# A minibinder against bacterial ADP-ribosylation/crystallin J1

The starting design was an 81-residue helical minibinder that lay against its target, bacterial ADP-ribosylation/crystallin J1, mainly through its second and third helices. All structures and outcomes here were computed, and none was measured by experiment.

Target: MAPSTLTTTLYRPVGQAELDLIEASGRRRFPPRLPEQPIFYPVCNEEYATQIASRWNTAEGKVGYVTRFAVRSDFLARYDVQIVGSRVHAEYWIPAEDLEAFNDAIVGTIEVIGEHRAGGHDTTKDTTAR

Starting design: SKLEEAEKLIKEIEELLEKAIKSKSKKEKIELLNQMKDIAKKVVEVAGFDSELLGFRIYAMSDGMRKGIRNFAKPVEENLN

Folding the sequences together gives this model.
């Protein structure tokens, strides 16, 4: 028996469609990946999540959200932290096949902690990112 | 030119992403993403970018969206206001 569950706080920038699915789950689970998304990418800090939500998820006038959640640290120990860019760009690479298990390792609820809106419109940019 | 070299490297990343999308192996997906990351580091070196925008665009590429990769390939237009 473990004396207490150690958790790691992670973040994920999401758009409205993914947020709606998170809310439908009772704010407990991330939705399955789309067929062209082989990896689920939670990120390690709020600053990185905010960059993505405010700059990527807001394309074409859409709204970007920053979510925060806790995951069991013993589950995360299976994976390496990946630095993709500068030091702030720390994330995990969770194969899509492992997302159900990742969701089972979430402790508590997925919270929305930030909301960002684009200042302008660009209808030529891709807005299908999740 | 530096831009032409960066575009060749981005094309290699796109090809690796297509393989990762088709892969049924978790291990292979991670190996392909590692190759993409290594090539992305070369893009930074070739292009001379130190901006947070380049790091963010590399993330967009790593989220598995092919269209995000094309946005990464157009950094100058987005930086011109």
């Amino acid at each position: 028996m473990a004396p207490s569950t150690l958790t790691t706080t992670l973040y994920r920038p999401v758009g409205q469609a993914e947020l709606d699915l998170i809310e439908a789950s009772g704010r407990r689970r991330f939705p399955p990946r789309l067929p062209e998304q082989p990896i689920f990418y939670p990120v390690c800090n709020e600053e990185y999540a905010t960059q993505i939500a405010s700059r990527w998820n807001t394309a074409e006038g859409k709204v970007g959200y920053v979510t925060r959640f806790a995951v069991r640290s013993d589950f995360l120990a299976r994976y390496d932290v990946q630095i993709v860019g500068s030091r702030v760009h720390a994330e995990y690479w969770i194969p899509a096949e492992d997302l159900e298990a990742f969701n089972d390792a979430i402790v508590g609820t997925i919270e929305v902690i930030g909301e960002h809106r684009a200042g302008g419109h660009d209808t030529t940019k891709d807005t299908t990112a999740r | 030119s530096k831009l032409e070299e960066a575009e060749k490297l981005i094309k290699e990343i796109e090809e690796l992403l297509e393989k990762a999308i088709k892969s049924k192996s978790k291990k292979e997906k991670i190996e392909l993403l590692n190759q993409m990351k290594d090539i992305a580091k070369k893009v930074v070196e070739v292009a001379g970018f130190d901006s947070e925008l380049l790091g963010f665009r590399i993330y967009a590429m790593s989220d598995g969206m092919r269209k995000g990769i094309r946005n990464f390939a157009k950094p100058v237009e987005e930086n011109l206001n």

On binder helix 2, I30, L33, N34 and K37 gathered around target W93, while K26 and K29 formed salt bridges with target D98 and E97, respectively. Helix 3 lay across target Y41, I52 and W56, with its D63 paired to target R33. Helix 1 reached target E36 and P38 through I21.

1. The first variant was K37W+F56M. Binder K37 had rested on target W93, and F56 on target Q51, I52 and R55. The binder bearing both changes underperformed the starting design in the prediction. W37 lay against target V84 instead of W93, while M56 kept the old contacts and added target W56. Neither change could be blamed separately.

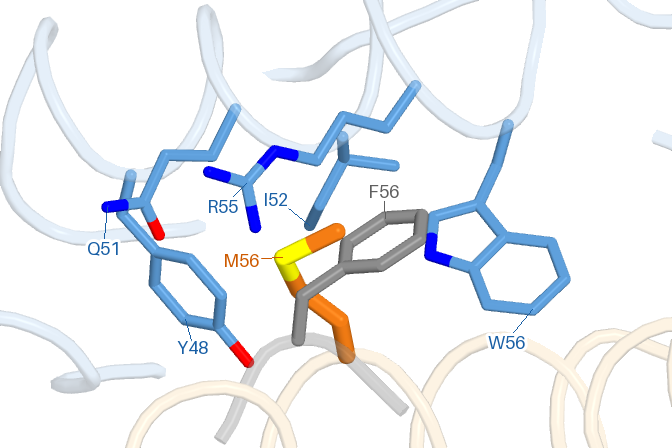
F56M beside target Q51, I52, R55 and W56, with the old side chain gray, the new one orange and target residues blue. Throughout, dashed lines are the polar contacts of just the one model drawn; the text counts only contacts that most of the models share.

2. I30W enlarged a helix 2 residue that sat against target W93. After this change, the binder was predicted to bind far more loosely. It could not be placed reliably on the target, perhaps because there was no room for a second indole beside W93.

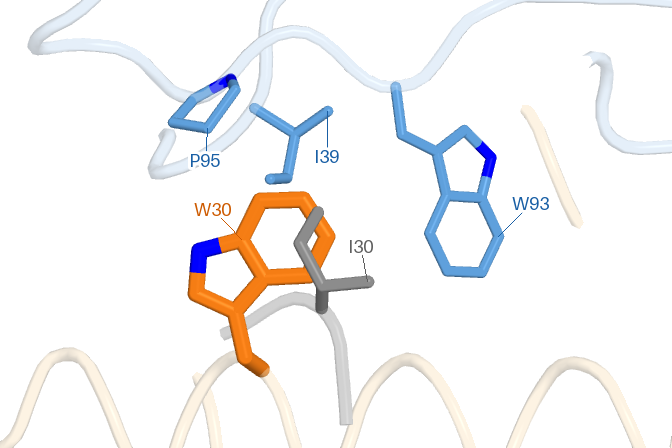
I30W with target I39, W93 and P95.

3. Y59H changed the helix 3 ring that touched target Y41 and I52. Introducing it gave no real shift in predicted binding. H59 kept both contacts and hydrogen-bonded to target E91, so the smaller ring seemed an adequate substitute. The starting design remained the best so far.

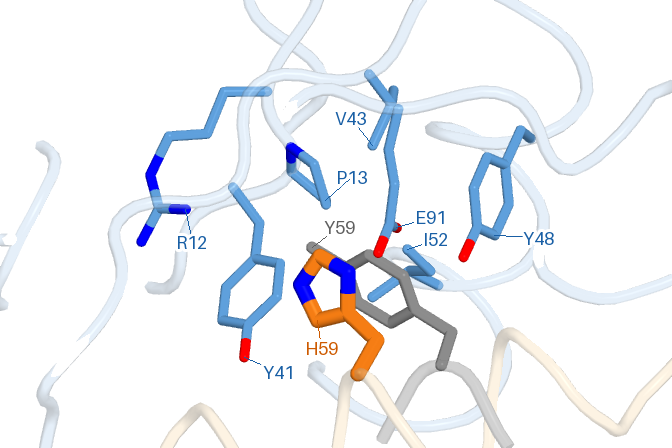
Y59H with target Y41, I52 and E91.

4. I21V trimmed the helix 1 residue lying against target E36 and P38. With valine, the modelled binder appeared to bind about as tightly. V21 reached the same residues, suggesting that isoleucine's extra carbon did little.

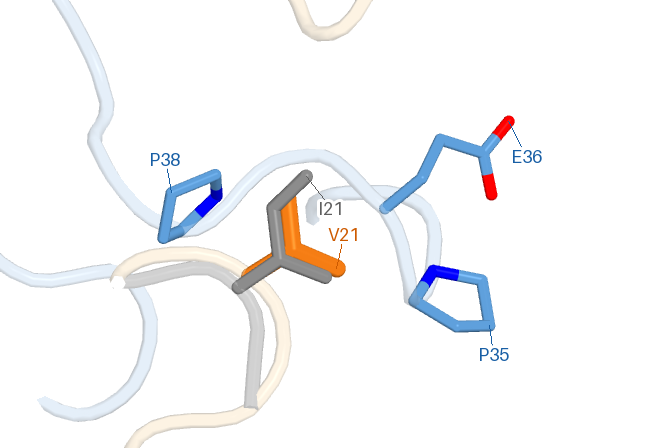
I21V with target P35, E36 and P38.

5. Y59T took away the aromatic ring that met target Y41 and I52. The binder bearing it was predicted to perform like the starting design. T59 gave up those contacts and hydrogen-bonded to target Y48. Binder K26 and K37 gained packing against target D98 and V84, while binder D63 lost its salt bridge, so gains and losses may have cancelled.

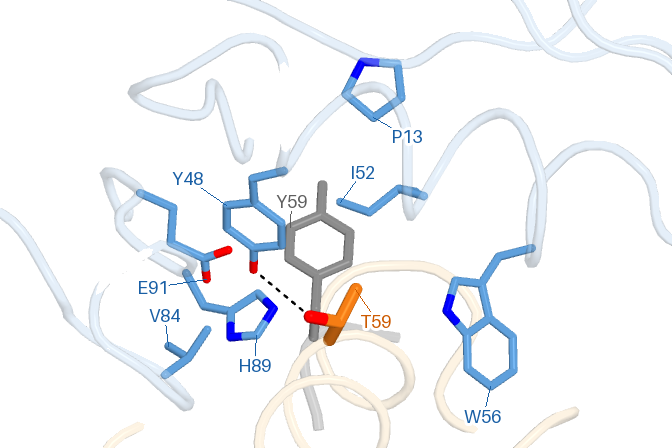
Y59T with target Y48, I52 and their neighbours.

6. K26E reversed the charge of the lysine that lay along target P95 and E97 and paired with D98. Afterwards, the binder was expected to bind much more weakly. No dependable arrangement of the complex emerged. Most likely, a carboxylate facing two acidic target residues had turned attraction into repulsion.

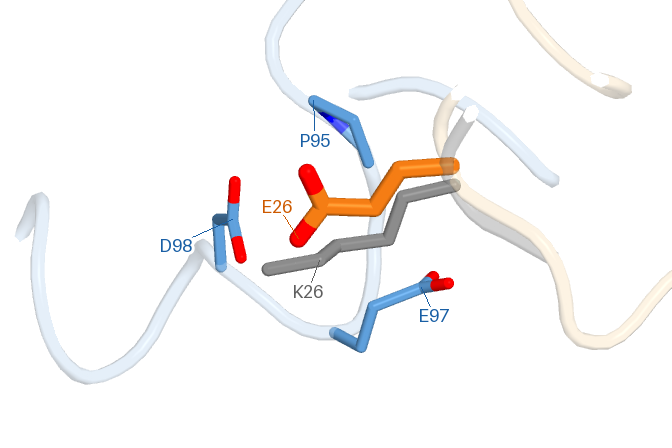
K26E with target P95, E97 and D98.

7. M65G removed a side chain that had no consistent target contact, in the loop after helix 3. The change brought a large improvement in predicted binding, and this variant became the best design so far. G65 only grazed target E36 and Q37, but binder Y59 gained a hydrogen bond to the backbone of target Y41, and binder K26 and K37 settled against target D98 and V84. Glycine may have relieved crowding or allowed a backbone turn that seated the helices better.

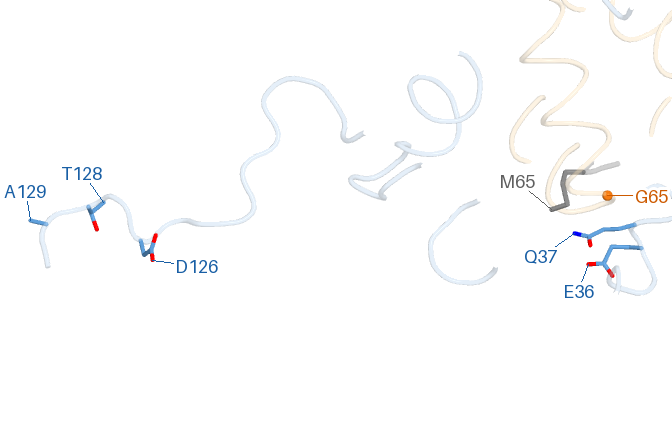
M65G with nearby target residues, including E36 and Q37.

8. L17E+A60G was made with G65 now in place. Binder L17 had touched target P38, and A60 target W56. With this pair, the modelled binder appeared to bind far less tightly. Neither new residue held a steady contact. The glutamate may have been repelled by target E36, or the glycine may have loosened helix 3 and left a gap at W56; the variant could not separate these effects.

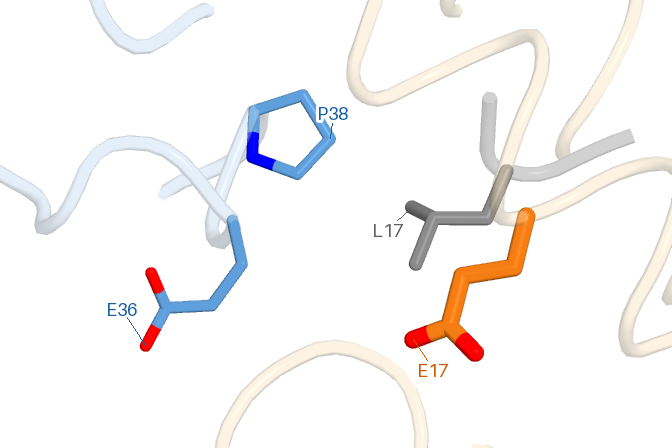
L17E with target E36 and P38.

9. A20Y put a large ring on helix 1, where alanine just brushed target P38. The binder bearing it fell far below the best design so far in the prediction. Its position on the target became uncertain, plausibly because tyrosine could not fit into a space suited to a methyl group.

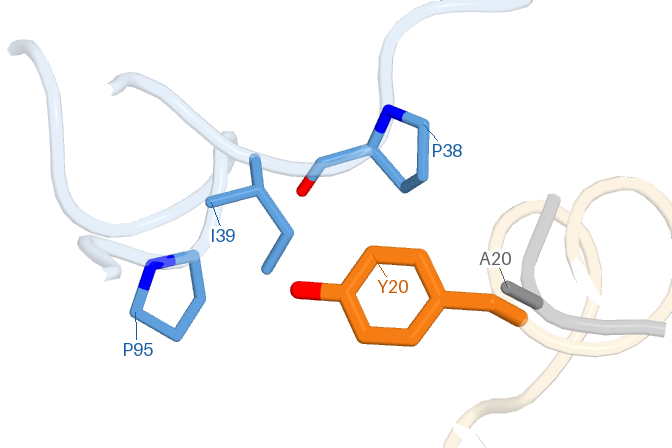
A20Y laid onto the earlier design's pose, with target P38, I39 and P95.

10. F56P replaced the phenylalanine near the start of helix 3, which by then leaned on target R55 and W56. After this change, the binder was predicted to bind more tightly, and P56 was carried forward with G65. The proline nestled among target Y48, Q51, W56 and H89, and binder L53 and R57 also closed onto W56. Proline is often comfortable in a helix's first turn, and its compact ring probably let this end sit closer.

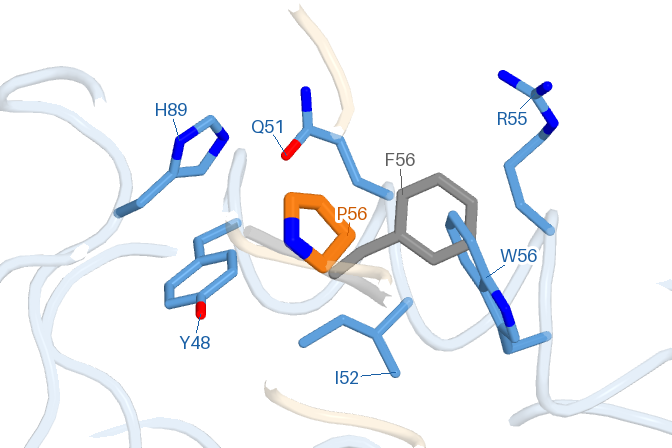
F56P with target Y48, Q51, R55, W56 and H89.

11. L17Q+I21V changed the helix 1 residues touching target P38 and E36, respectively. Introducing both left predicted binding about the same, and they were not kept. Q17 traded the P38 contact for a hydrogen bond to the backbone of target E36, apparently an even exchange, while V21 still reached E36.

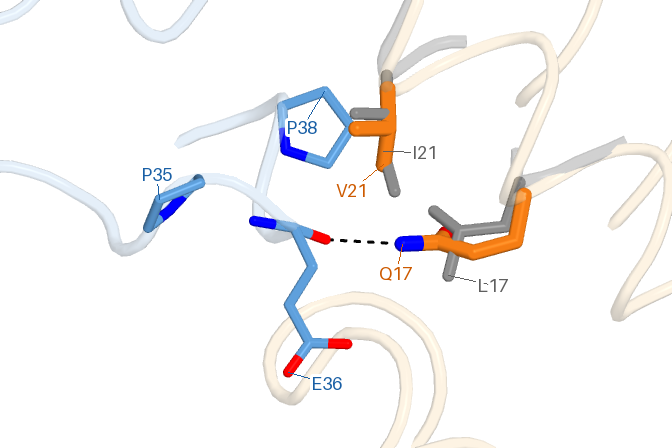
L17Q+I21V with target P35, E36 and P38.

12. S62A removed the hydroxyl from a helix 3 residue set against target Y41. With alanine, the modelled binder appeared to bind just as tightly, so the best design so far stood. A62 kept the contact, and binder K37 gained a salt bridge with target E91. The hydroxyl seemed dispensable.

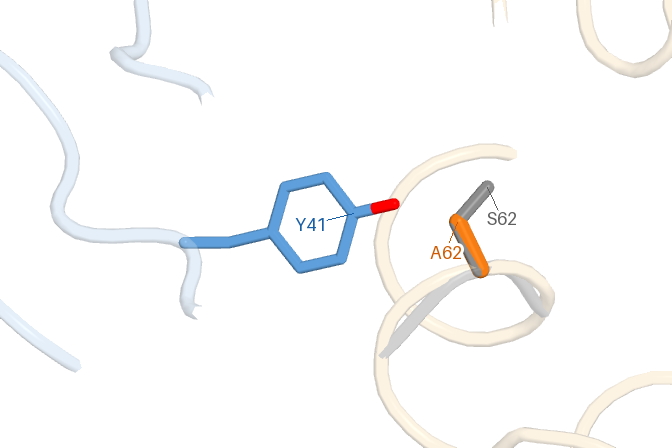
S62A with target Y41.

13. E52H altered a binder loop residue that by then only skimmed target H89. The binder bearing it was computed to perform like the best design so far. H52 was equally peripheral, which probably explained why losing the charge mattered so little.

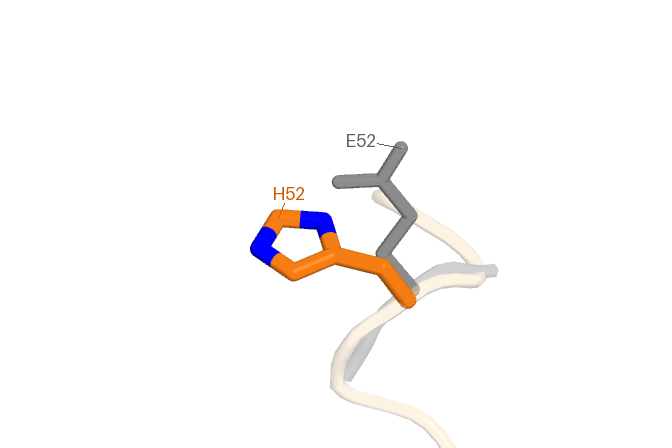
E52H, with no target residue near enough to be drawn.

14. G65S added a small side chain where glycine grazed target E36 and Q37. After the change, the binder was expected to bind more loosely. S65 touched both residues and hydrogen-bonded to the E36 backbone, although binder R66 lost its own contact with E36. The added contacts did not account for the decline, which may instead have reflected a loop shape best suited to glycine.

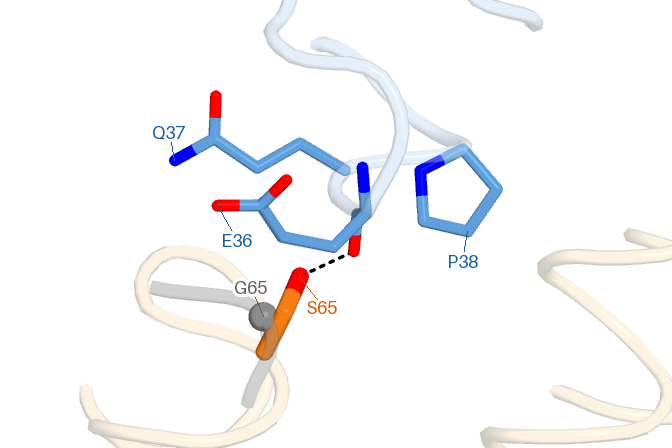
G65S with target E36, Q37 and P38.

15. L17A shortened the leucine resting on target P38. Introducing it produced no appreciable shift in predicted binding, and leucine was retained. A17 made no lasting contact with the target, suggesting that this bit of packing contributed little.

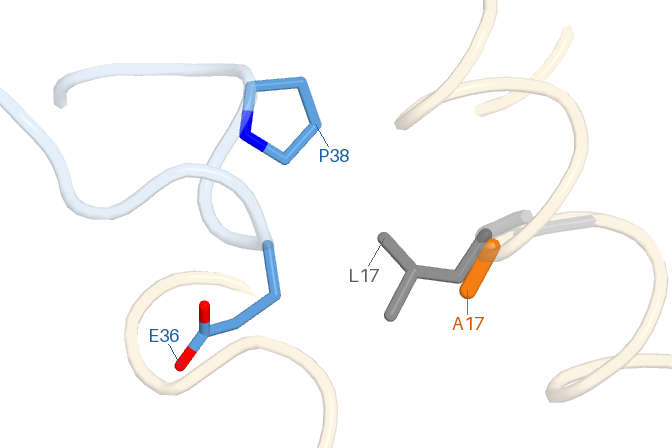
L17A with target E36 and P38.

16. G65N placed an amide at the loop glycine next to target E36 and Q37. With asparagine, the modelled binder appeared to bind far less tightly. N65 lay against E36, but binder R66 lost that contact, D63 lost a backbone hydrogen bond to target R33, and binder L53 left target W56. Bulk in this loop seemed to disturb the seating of helix 3 at both ends.

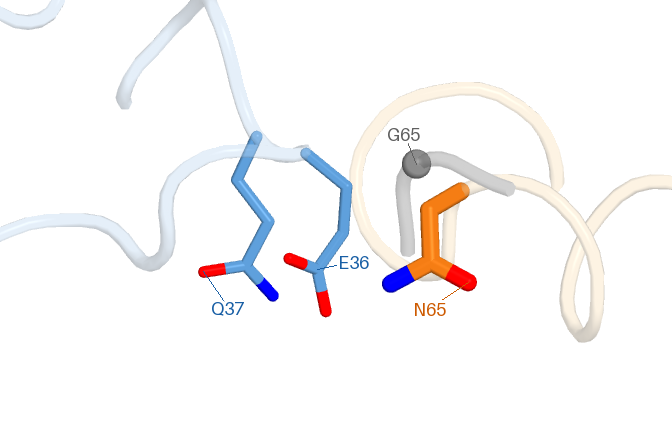
G65N with target E36 and Q37.

17. L33N+S62A changed the helix 2 leucine touching target I39 and W93, together with the serine against target Y41. The binder bearing both outperformed the best design so far in the prediction and took its place. N33 kept leucine's partners and added packing and a hydrogen bond to Y41, which A62 still touched. Binder K37 also shifted from target V84 to Y41. Since S62A alone had been neutral, the gain probably came from the asparagine engaging the tyrosine, though the two changes may have cooperated.

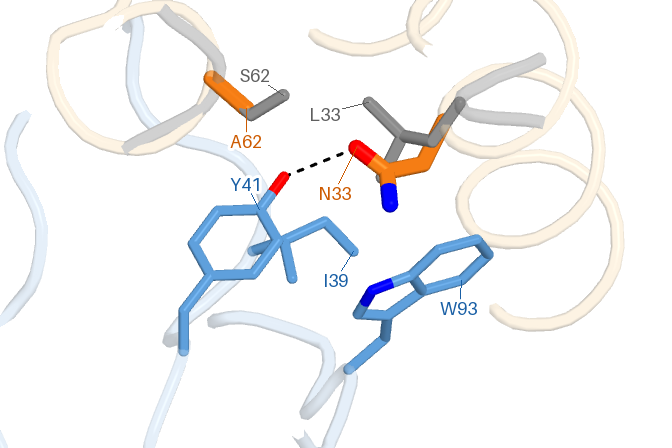
L33N+S62A with target I39, Y41 and W93.

18. Y59H was tried again on this new background. Binder Y59 now lay among target P13, Y41, V43, Y48 and I52, with hydrogen bonds to target R12 and the Y41 backbone. After the change, the binder was predicted to bind much as before, and tyrosine stayed. H59 held on to target Y41 and I52 and again hydrogen-bonded to E91, which may have offset the lost contacts.

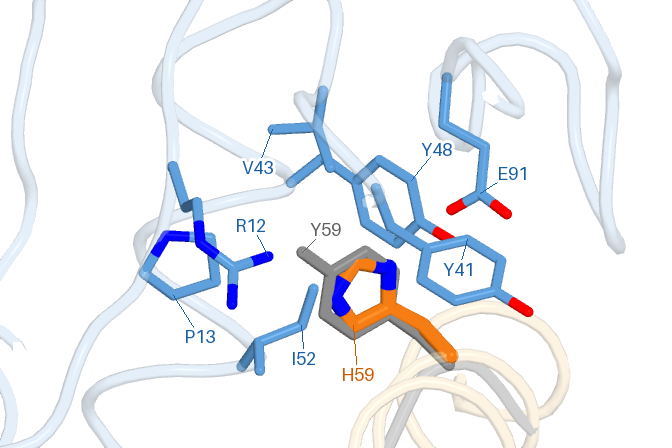
Y59H with target R12, P13, Y41, V43, Y48, I52 and E91.

The best design overall was variant 17, carrying L33N+F56P+S62A+M65G. It was predicted to bind far better than the starting design, and its interface was modelled with confidence.

Final design: SKLEEAEKLIKEIEELLEKAIKSKSKKEKIELNNQMKDIAKKVVEVAGFDSELLGPRIYAMADGGRKGIRNFAKPVEENLN

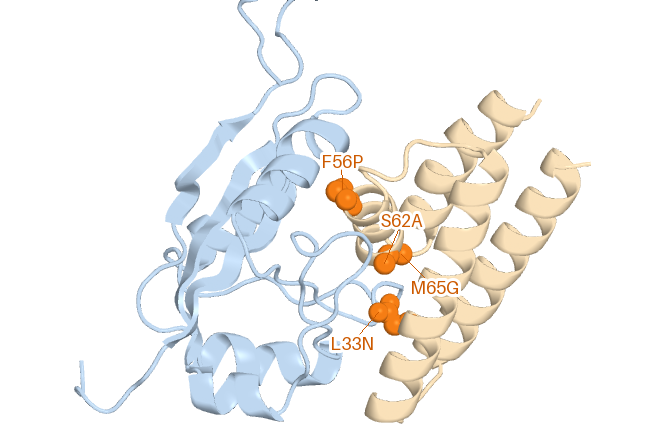
The whole final complex, with the target pale blue, the binder pale orange and the side chains that differ from the start as orange spheres.

For this target, the predictions favored two helices seated closely over target W93, Y41 and W56. On binder helix 2, that meant lysine at 26 facing target E97 and D98, a moderately sized hydrophobic residue at 30, and asparagine at 33 to hydrogen-bond with target Y41. On helix 3, they favored proline at 56, followed by glycine at 65 in the next loop. Binder K29 and D63 supplied further salt bridges, though neither was varied.

Binder position 59 accepted tyrosine or histidine, and threonine in the starting design, while 62 accepted serine or alanine. Positions 21 and 52 tolerated the changes tried, and 17 tolerated the uncharged ones. The predictions argued against an acid at 26, large aromatics at 20 or 30, and every side chain tried at 65, even one that added a hydrogen bond. They also disfavored K37W+F56M and L17E+A60G, each judged only as a pair.